User: My target is a winged helix-turn-helix domain-containing protein from Pseudomonadota, possibly just one domain of it. Where does my nanobody sit on it?

Target: MNTRLHLARARRAWPILVRAAARRSPLTYGELTAKMGLHWRAAGWFLGVIQRHCAASGEPRLQAFAVNKQTRRPGKGYAGKRGARAHEKELDRVRAHRWSKKAPF

Starting nanobody: ELQLVESGGGLVQAGGSLTVSCAASGFTFSNYLMGWSRQAPGKERELVAGISNYGSAEEADTVKGRFTISRDNAKNTLYLQMNSLKPEDTAMYYCARFDFVFKTPSAVDYWGQGTQVTVSG

Backbone model:
Amino acid sequence: MNTRLHLARARRAWPILVRAAARRSPLTYGELTAKMGLHWRAAGWFLGVIQRHCAASGEPRLQAFAVNKQTRRPGKGYAGKRGARAHEKELDRVRAHRWSKKAPF
Amino acid sequence: ELQLVESGGGLVQAGGSLTVSCAASGFTFSNYLMGWSRQAPGKERELVAGISNYGSAEEADTVKGRFTISRDNAKNTLYLQMNSLKPEDTAMYYCARFDFVFKTPSAVDYWGQGTQVTVSG
């Protein structure tokens, strides 16, 4: 178990997701991990950290901008509603929110 | 009234298998990364397995290939399947909740009371 590694990876993913939100262009799990030099299996750990932070802070779900390649929606580990309409509403909330470019954790 | 309640521990012969479970209550289980730690007599507590709230699992090298962590978010339950058990796996096994946002060195912010696993032979 390398909790420090997963935390460090979440810090790296944060600004990538903030930029995706600013561009209004979700990233697939593969695209996100590729930008980080990681295999796609790594995404669940660091997205879990981001998901926990956003839940604790009451902020929108930044991780909504990471999606499955085929469905273009979040996978089963995503804590929000996964229906297309619900996902689009969450993307709107994320886009409207003022984000720090540096991870707040 | 946050609770992590472990069960399923017991005595098992070397080479045997055992599943331990952790029932979680008092918090939104699906929002948390979870894990199993163990403490053998005279040794420090060590993390042996973790699983993200997205379902990605990681087991420590000492148990990799023998232990499998899993979770059922609908049942608020964490599992550890232990196969090919060895006497050195004898320990108290603790359910652990991670919270990286508090920046603790271990990142564990809550432990259960544990369930004893004893491997004979």

Expert: It lies mainly along the target helix bearing Trp45, Gly48 and Arg52, and reaches the N-terminal Met1, Thr3 and His6. All structures and binding outcomes here come from a structure prediction model rather than from measurement. Numbering is sequential along each chain, not an antibody scheme.

User: In the binder's CDR3, Phe100 rests against target Thr3, Leu7 and Val49. What does the substitution F100Y do?

Expert: Predicted affinity is essentially unchanged. Tyrosine keeps only Val49, while binder Phe98 gains target Met1, perhaps compensating. The starting design stays.

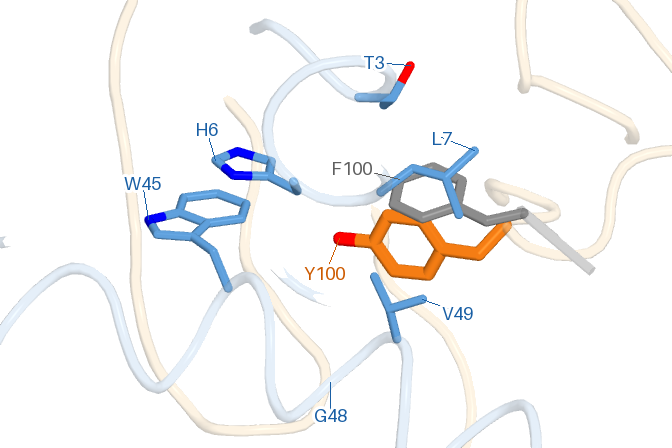
F100Y, with the old side chain in gray, the new in orange, and target residues including Thr3, Leu7 and Val49 in blue. Throughout, dashed lines are the polar contacts of just the one model drawn; a bond that most other predictions lack is treated as absent in the text.

User: Binder Glu58, in CDR2, touches target Met1 and Trp45 and hydrogen-bonds to His6. How does E58L fare?

Expert: This candidate is predicted to bind worse. It has no reliable placement, so the reason is uncertain, though leucine's side chain cannot make that hydrogen bond.

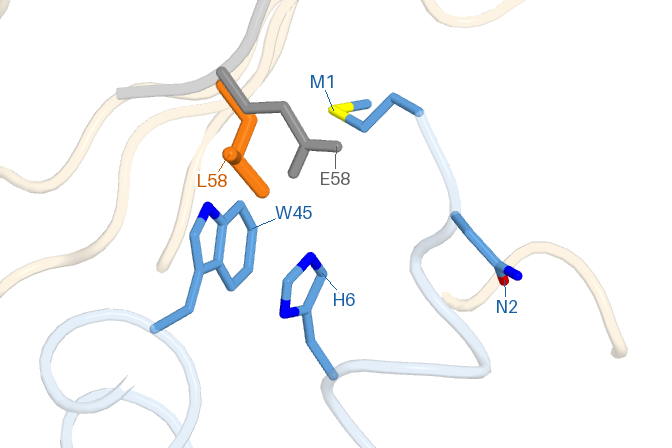
E58L beside target Met1, His6 and Trp45.

User: What about F100I, again replacing the ring that meets target Thr3, Leu7 and Val49?

Expert: Predicted affinity increases, making this the best design so far. Isoleucine keeps Thr3 and Val49. Binder Phe98 and Val101 gain target Met1 and Val49 respectively, and the binder's Ser30 backbone hydrogen-bonds to target Gln51. A smaller hydrophobic group may let the loops settle closer.

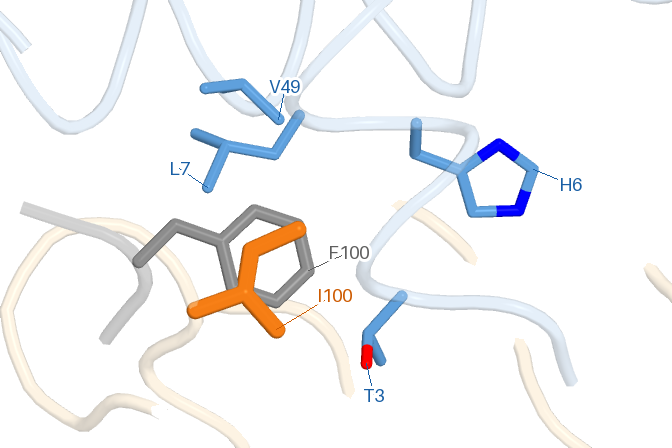
F100I among target Thr3, Leu7 and Val49.

User: In that design, binder Phe102 of CDR3 leans on target Arg52 and Ala56. What happens with F102Q?

Expert: The candidate performs about equally in silico and is not kept. Glutamine finds no lasting partner, and binder Val101 loses target Val49 and Arg52.

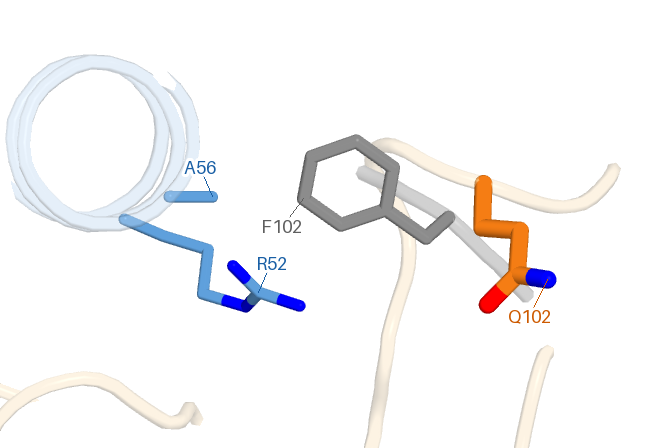
F102Q near target Arg52 and Ala56.

User: And F102S, taking the same ring away from target Arg52 and Ala56?

Expert: Predicted affinity again holds level, so Phe102 stays. Serine makes no stable contact either, suggesting that the ring contributes little.

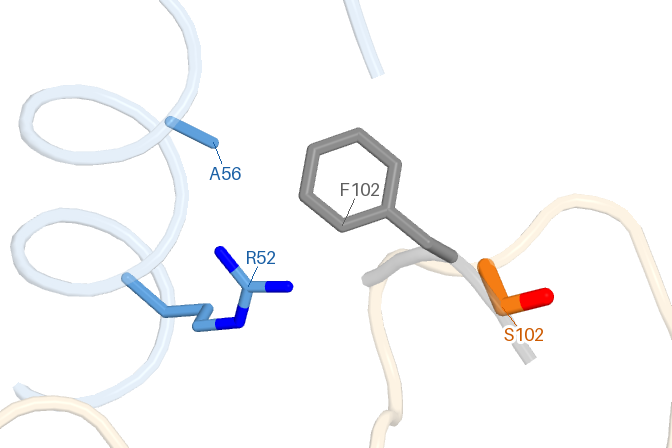
F102S near target Arg52 and Ala56.

User: Next door, binder Val101 contacts target Val49, Arg52 and His53. What does V101D do?

Expert: It is expected to reduce affinity. Aspartate only grazes target Phe105, binder Phe102 loses its contacts, and binder Asn53 loses a hydrogen bond to the target's Gly48 backbone. A charge is probably costly beside the nonpolar Val49.

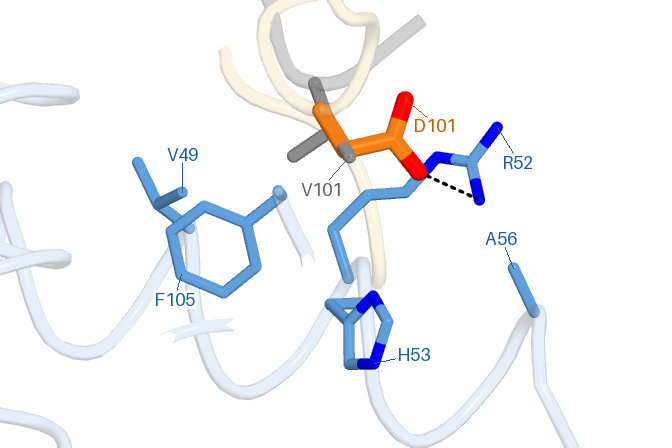
V101D with target Val49, Arg52, His53 and Phe105.

User: Binder Asp99, in CDR3, forms a salt bridge with target Arg52. How about D99E?

Expert: It outperforms the best design so far in silico and takes its place. Glutamate makes the same bridge, so the contacts alone don't explain the gain. Its extra methylene may allow a more relaxed geometry.

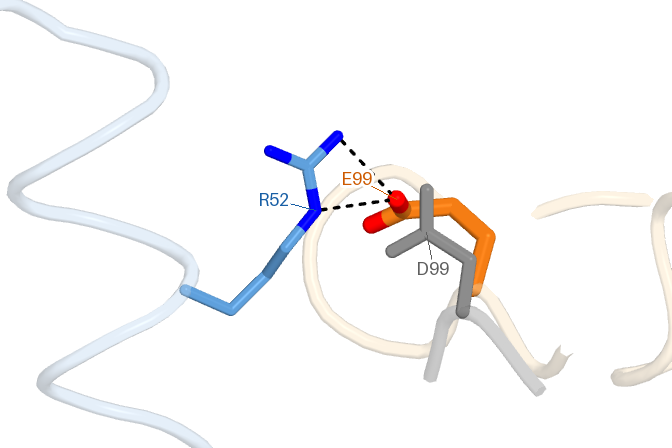
D99E facing target Arg52.

User: In CDR1, binder Tyr32 lies against target Arg52 and hydrogen-bonds to it. What follows from Y32A?

Expert: Predicted affinity decreases. Alanine hardly reaches Arg52, and despite some new contacts elsewhere, binder Leu33 loses target Trp45 and binder Ile100 loses target Thr3. Tyrosine seems to help position the loops in this sequence context.

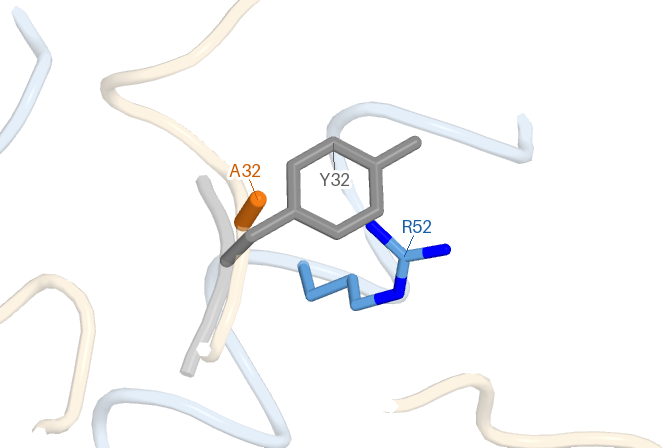
Y32A beside target Arg52.

User: What if E99Y replaces the glutamate paired with target Arg52?

Expert: The candidate is predicted to bind far worse, with no dependable binding geometry. Neutral, bulky tyrosine cannot form the salt bridge, which is the likely cause.

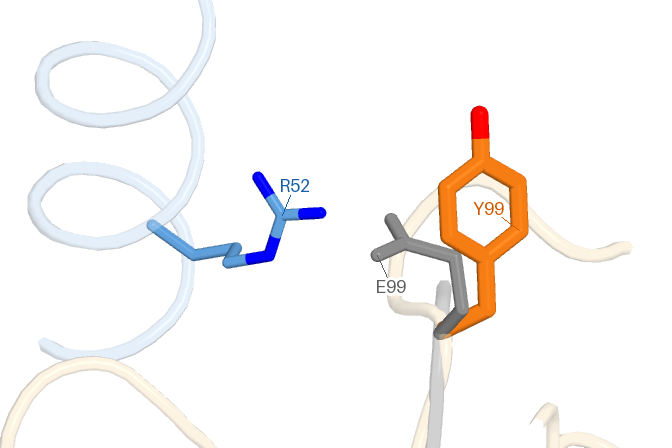
E99Y beside target Arg52.

User: Binder Phe98, in CDR3, touches target Met1 and Thr3. What does F98I change?

Expert: Predicted binding is about the same, so it is not adopted. Isoleucine keeps Met1, and binder Glu58 gains contacts with target Met1 and the Asn2 backbone, possibly offsetting the lost packing.

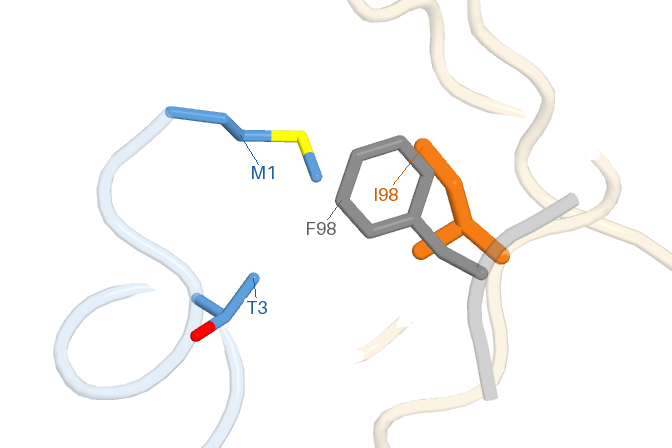
F98I with target Met1 and Thr3.

User: Consider S56Y, I100L and F102Y together. Binder Ser56, in CDR2, touches target Gly44 and Trp45 and hydrogen-bonds to the Arg41 backbone. Binder Ile100 meets target Thr3 and Val49, and binder Phe102 meets target Ala56.

Expert: Predicted affinity decreases sharply. Tyr56 adds target Trp40 but drops the hydrogen bond, Leu100 loses Val49, and Tyr102 keeps Ala56. Binder Ser52 also loses its bond to the target's Gly44 backbone. This candidate alone cannot apportion the blame.

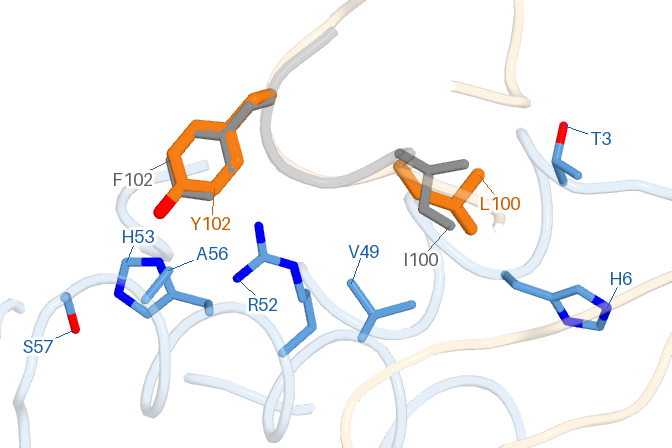
F102Y and I100L with target Thr3, Val49 and Ala56.

User: Binder Tyr54, in CDR2, sits among target Gly44, Leu47, Gly48, Gln51, Gly77 and Tyr78. How does Y54N do?

Expert: It underperforms badly in silico and cannot be placed with confidence. Glycines leave room for a broad ring to lie close to the target's backbone, and small, polar asparagine probably cannot fill that space.

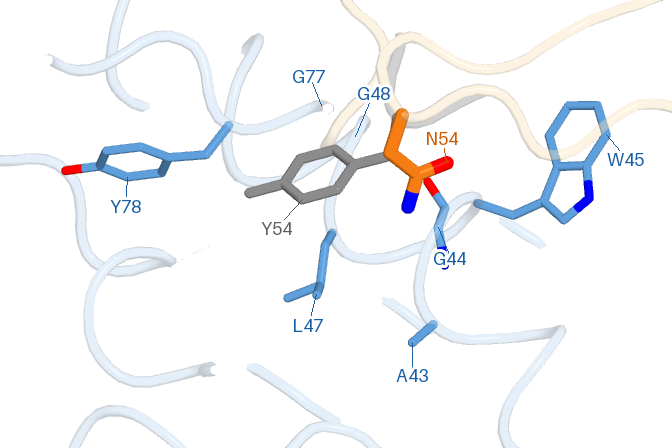
Y54N, laid onto the earlier design's pose, with target Gly44, Leu47, Gly48 and Tyr78.

User: What about N31V in CDR1 with G50A and E58F in CDR2? The old residues only brush the target: Asn31 at Gln51, Arg52, Ala55 and Ala79, the other two around Met1 and Trp45.

Expert: Together they are expected to reduce affinity greatly. No trustworthy pose emerges, and such light contacts don't explain the loss, although added bulk could crowd the interface.

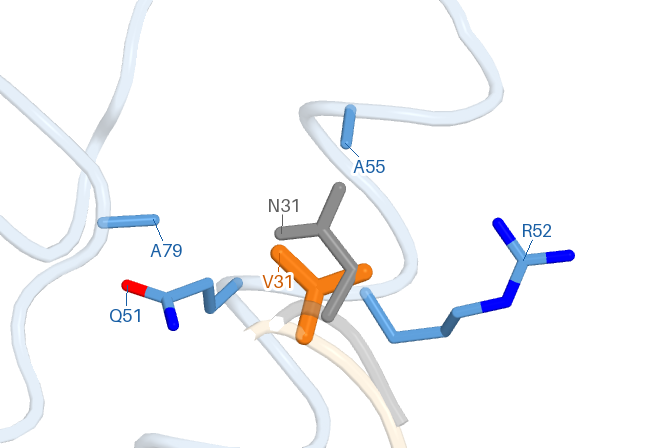
N31V, laid onto the earlier design's pose, near target Gln51, Arg52, Ala55 and Ala79.

User: And S56Y alone, where serine meets target Arg41, Gly44 and Trp45?

Expert: It is predicted to bind worse, though less severely than with I100L and F102Y. Tyrosine touches all three plus target Trp40, but the backbone hydrogen bond disappears and binder Tyr54 loses target Gln51. Extra surface apparently cannot replace serine's close fit.

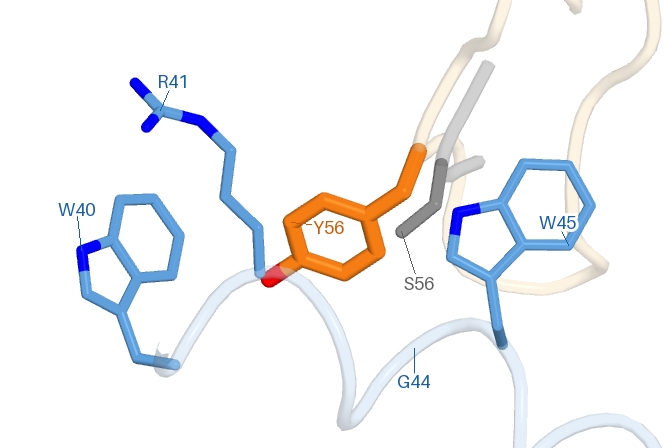
S56Y against target Trp40, Arg41, Gly44 and Trp45.

User: Suppose Y32A, F98I and F102S are combined. On the target, the first ring contacts Arg52, the second Met1 and Thr3, and the third Ala56.

Expert: This candidate is predicted to bind better and becomes the best design so far. Ala32 and Ser102 have no steady partners, and Ile98 only skims target Thr3 and Trp45. However, binder Leu33 gains target Gly48, and binder Asn53 now touches and hydrogen-bonds to target Gln51. None of these substitutions helps when tried singly, so removing the rings together may let the binder reseat on the helix.

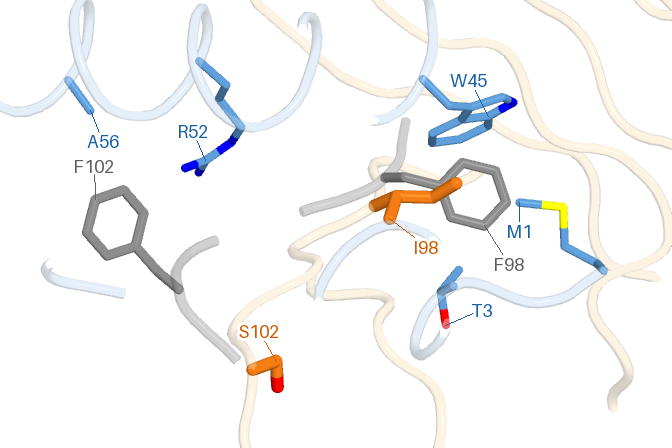
F98I and F102S with target Met1, Thr3, Trp45, Arg52 and Ala56.

User: From there, what about N31D, N53V and E99P? Binder Asn31 touches target Ala55, binder Asn53 in CDR2 hydrogen-bonds to target Gln51 and the Gly48 backbone, and binder Glu99 pairs with target Arg52.

Expert: Predicted affinity falls steeply, and the placement is uncertain. Valine cannot make those side-chain hydrogen bonds, and proline removes the charge while constraining the loop. Either could matter, as could the new aspartate.

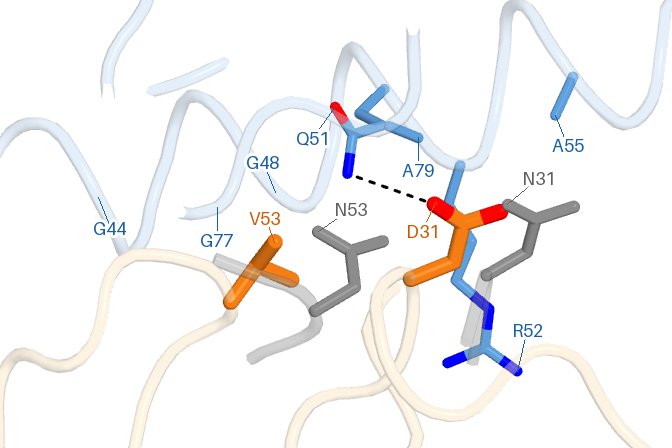
N53V and N31D near target Gly48, Gln51 and Ala55.

User: How does the single substitution E99T fare at the salt bridge to target Arg52?

Expert: It underperforms by a wide margin in silico. Threonine scarcely reaches Arg52, and binder Ile100 and Val101 lose target Thr3 and Phe105 respectively. The bridge probably anchors this stretch of CDR3.

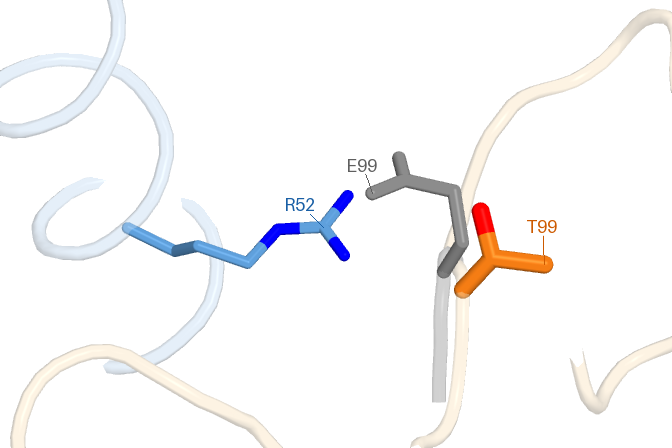
E99T beside target Arg52.

User: What about L33H, N53H and I100T? Binder Leu33, in CDR1, covers target Trp45 and Gly48, binder Asn53 engages target Gly48 and Gln51, and binder Ile100 meets target Thr3, Leu7 and Val49.

Expert: Much worse binding is predicted, without a convincing pose. Making hydrophobic contacts more polar while disturbing Asn53's hydrogen bonds is a plausible cause, but the effects cannot be separated.

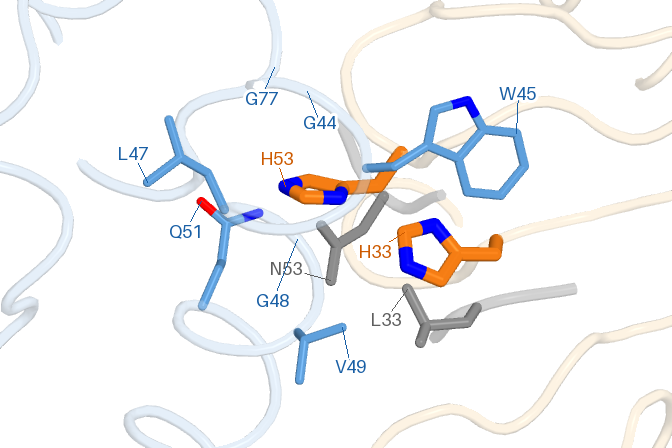
N53H and L33H with target Trp45, Gly48 and Gln51.

User: Binder Ser56 now nestles against target Gly44 and Trp45, its backbone hydrogen-bonding to the latter. What does S56D do?

Expert: It is expected to reduce affinity substantially. Aspartate keeps that bond and adds one to the Gly44 backbone, but binder Ser52 and Asn53 lose their bonds to the target helix's backbone. Binder Arg97 also comes close to the like-charged target Arg52. The larger, charged group seems to shift the binder.

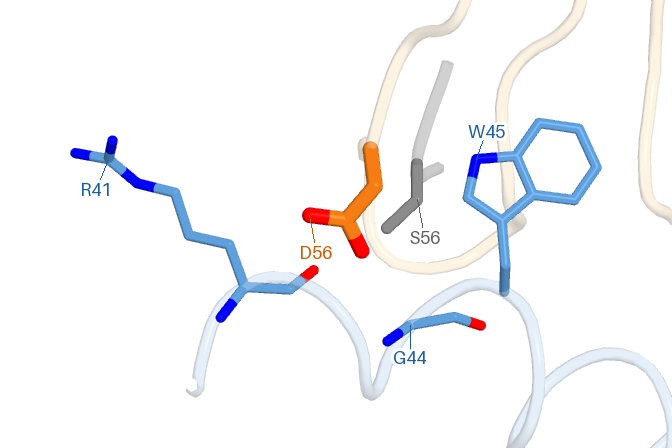
S56D beside target Arg41, Gly44 and Trp45.

User: Which design is best overall?

Expert: The one carrying Y32A, F98I, D99E, F100I and F102S. It is predicted to bind far better than the start, with a confidently modelled interface.

Its sequence: ELQLVESGGGLVQAGGSLTVSCAASGFTFSNALMGWSRQAPGKERELVAGISNYGSAEEADTVKGRFTISRDNAKNTLYLQMNSLKPEDTAMYYCARIEIVSKTPSAVDYWGQGTQVTVSG

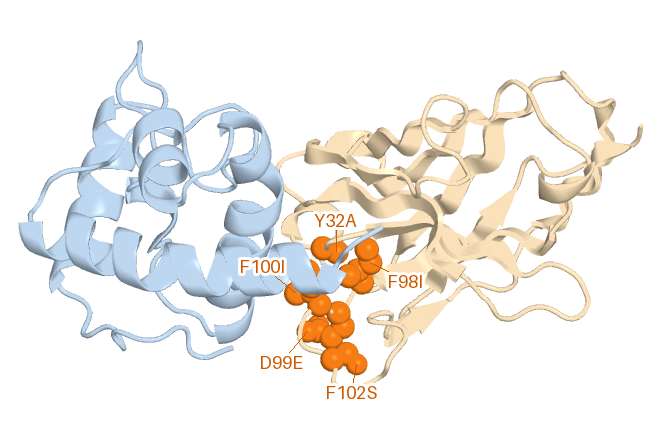
The whole final complex, with the target pale blue, the binder pale orange and side chains that differ from the start as orange spheres.

User: What does this target want from a binder?

Expert: The predictions favor an acid at binder position 99 to pair with target Arg52, preferably glutamate, and a broad ring like Tyr54 over target Gly44 and Gly48. They favor isoleucine at binder position 100 against target Thr3, Leu7 and Val49, valine over aspartate at 101, a small serine at 56, and glutamate at 58 near the target's N-terminus. Binder Leu33, Ser52 and Asn53 supply further packing and hydrogen bonds along the helix, though none is varied alone.

They disfavor neutralizing binder position 99, shrinking 54, or adding bulk or negative charge at 56. Smaller side chains at 32, 98 and 102 are favored as a set, so a substitution is best judged together with those that accompany it.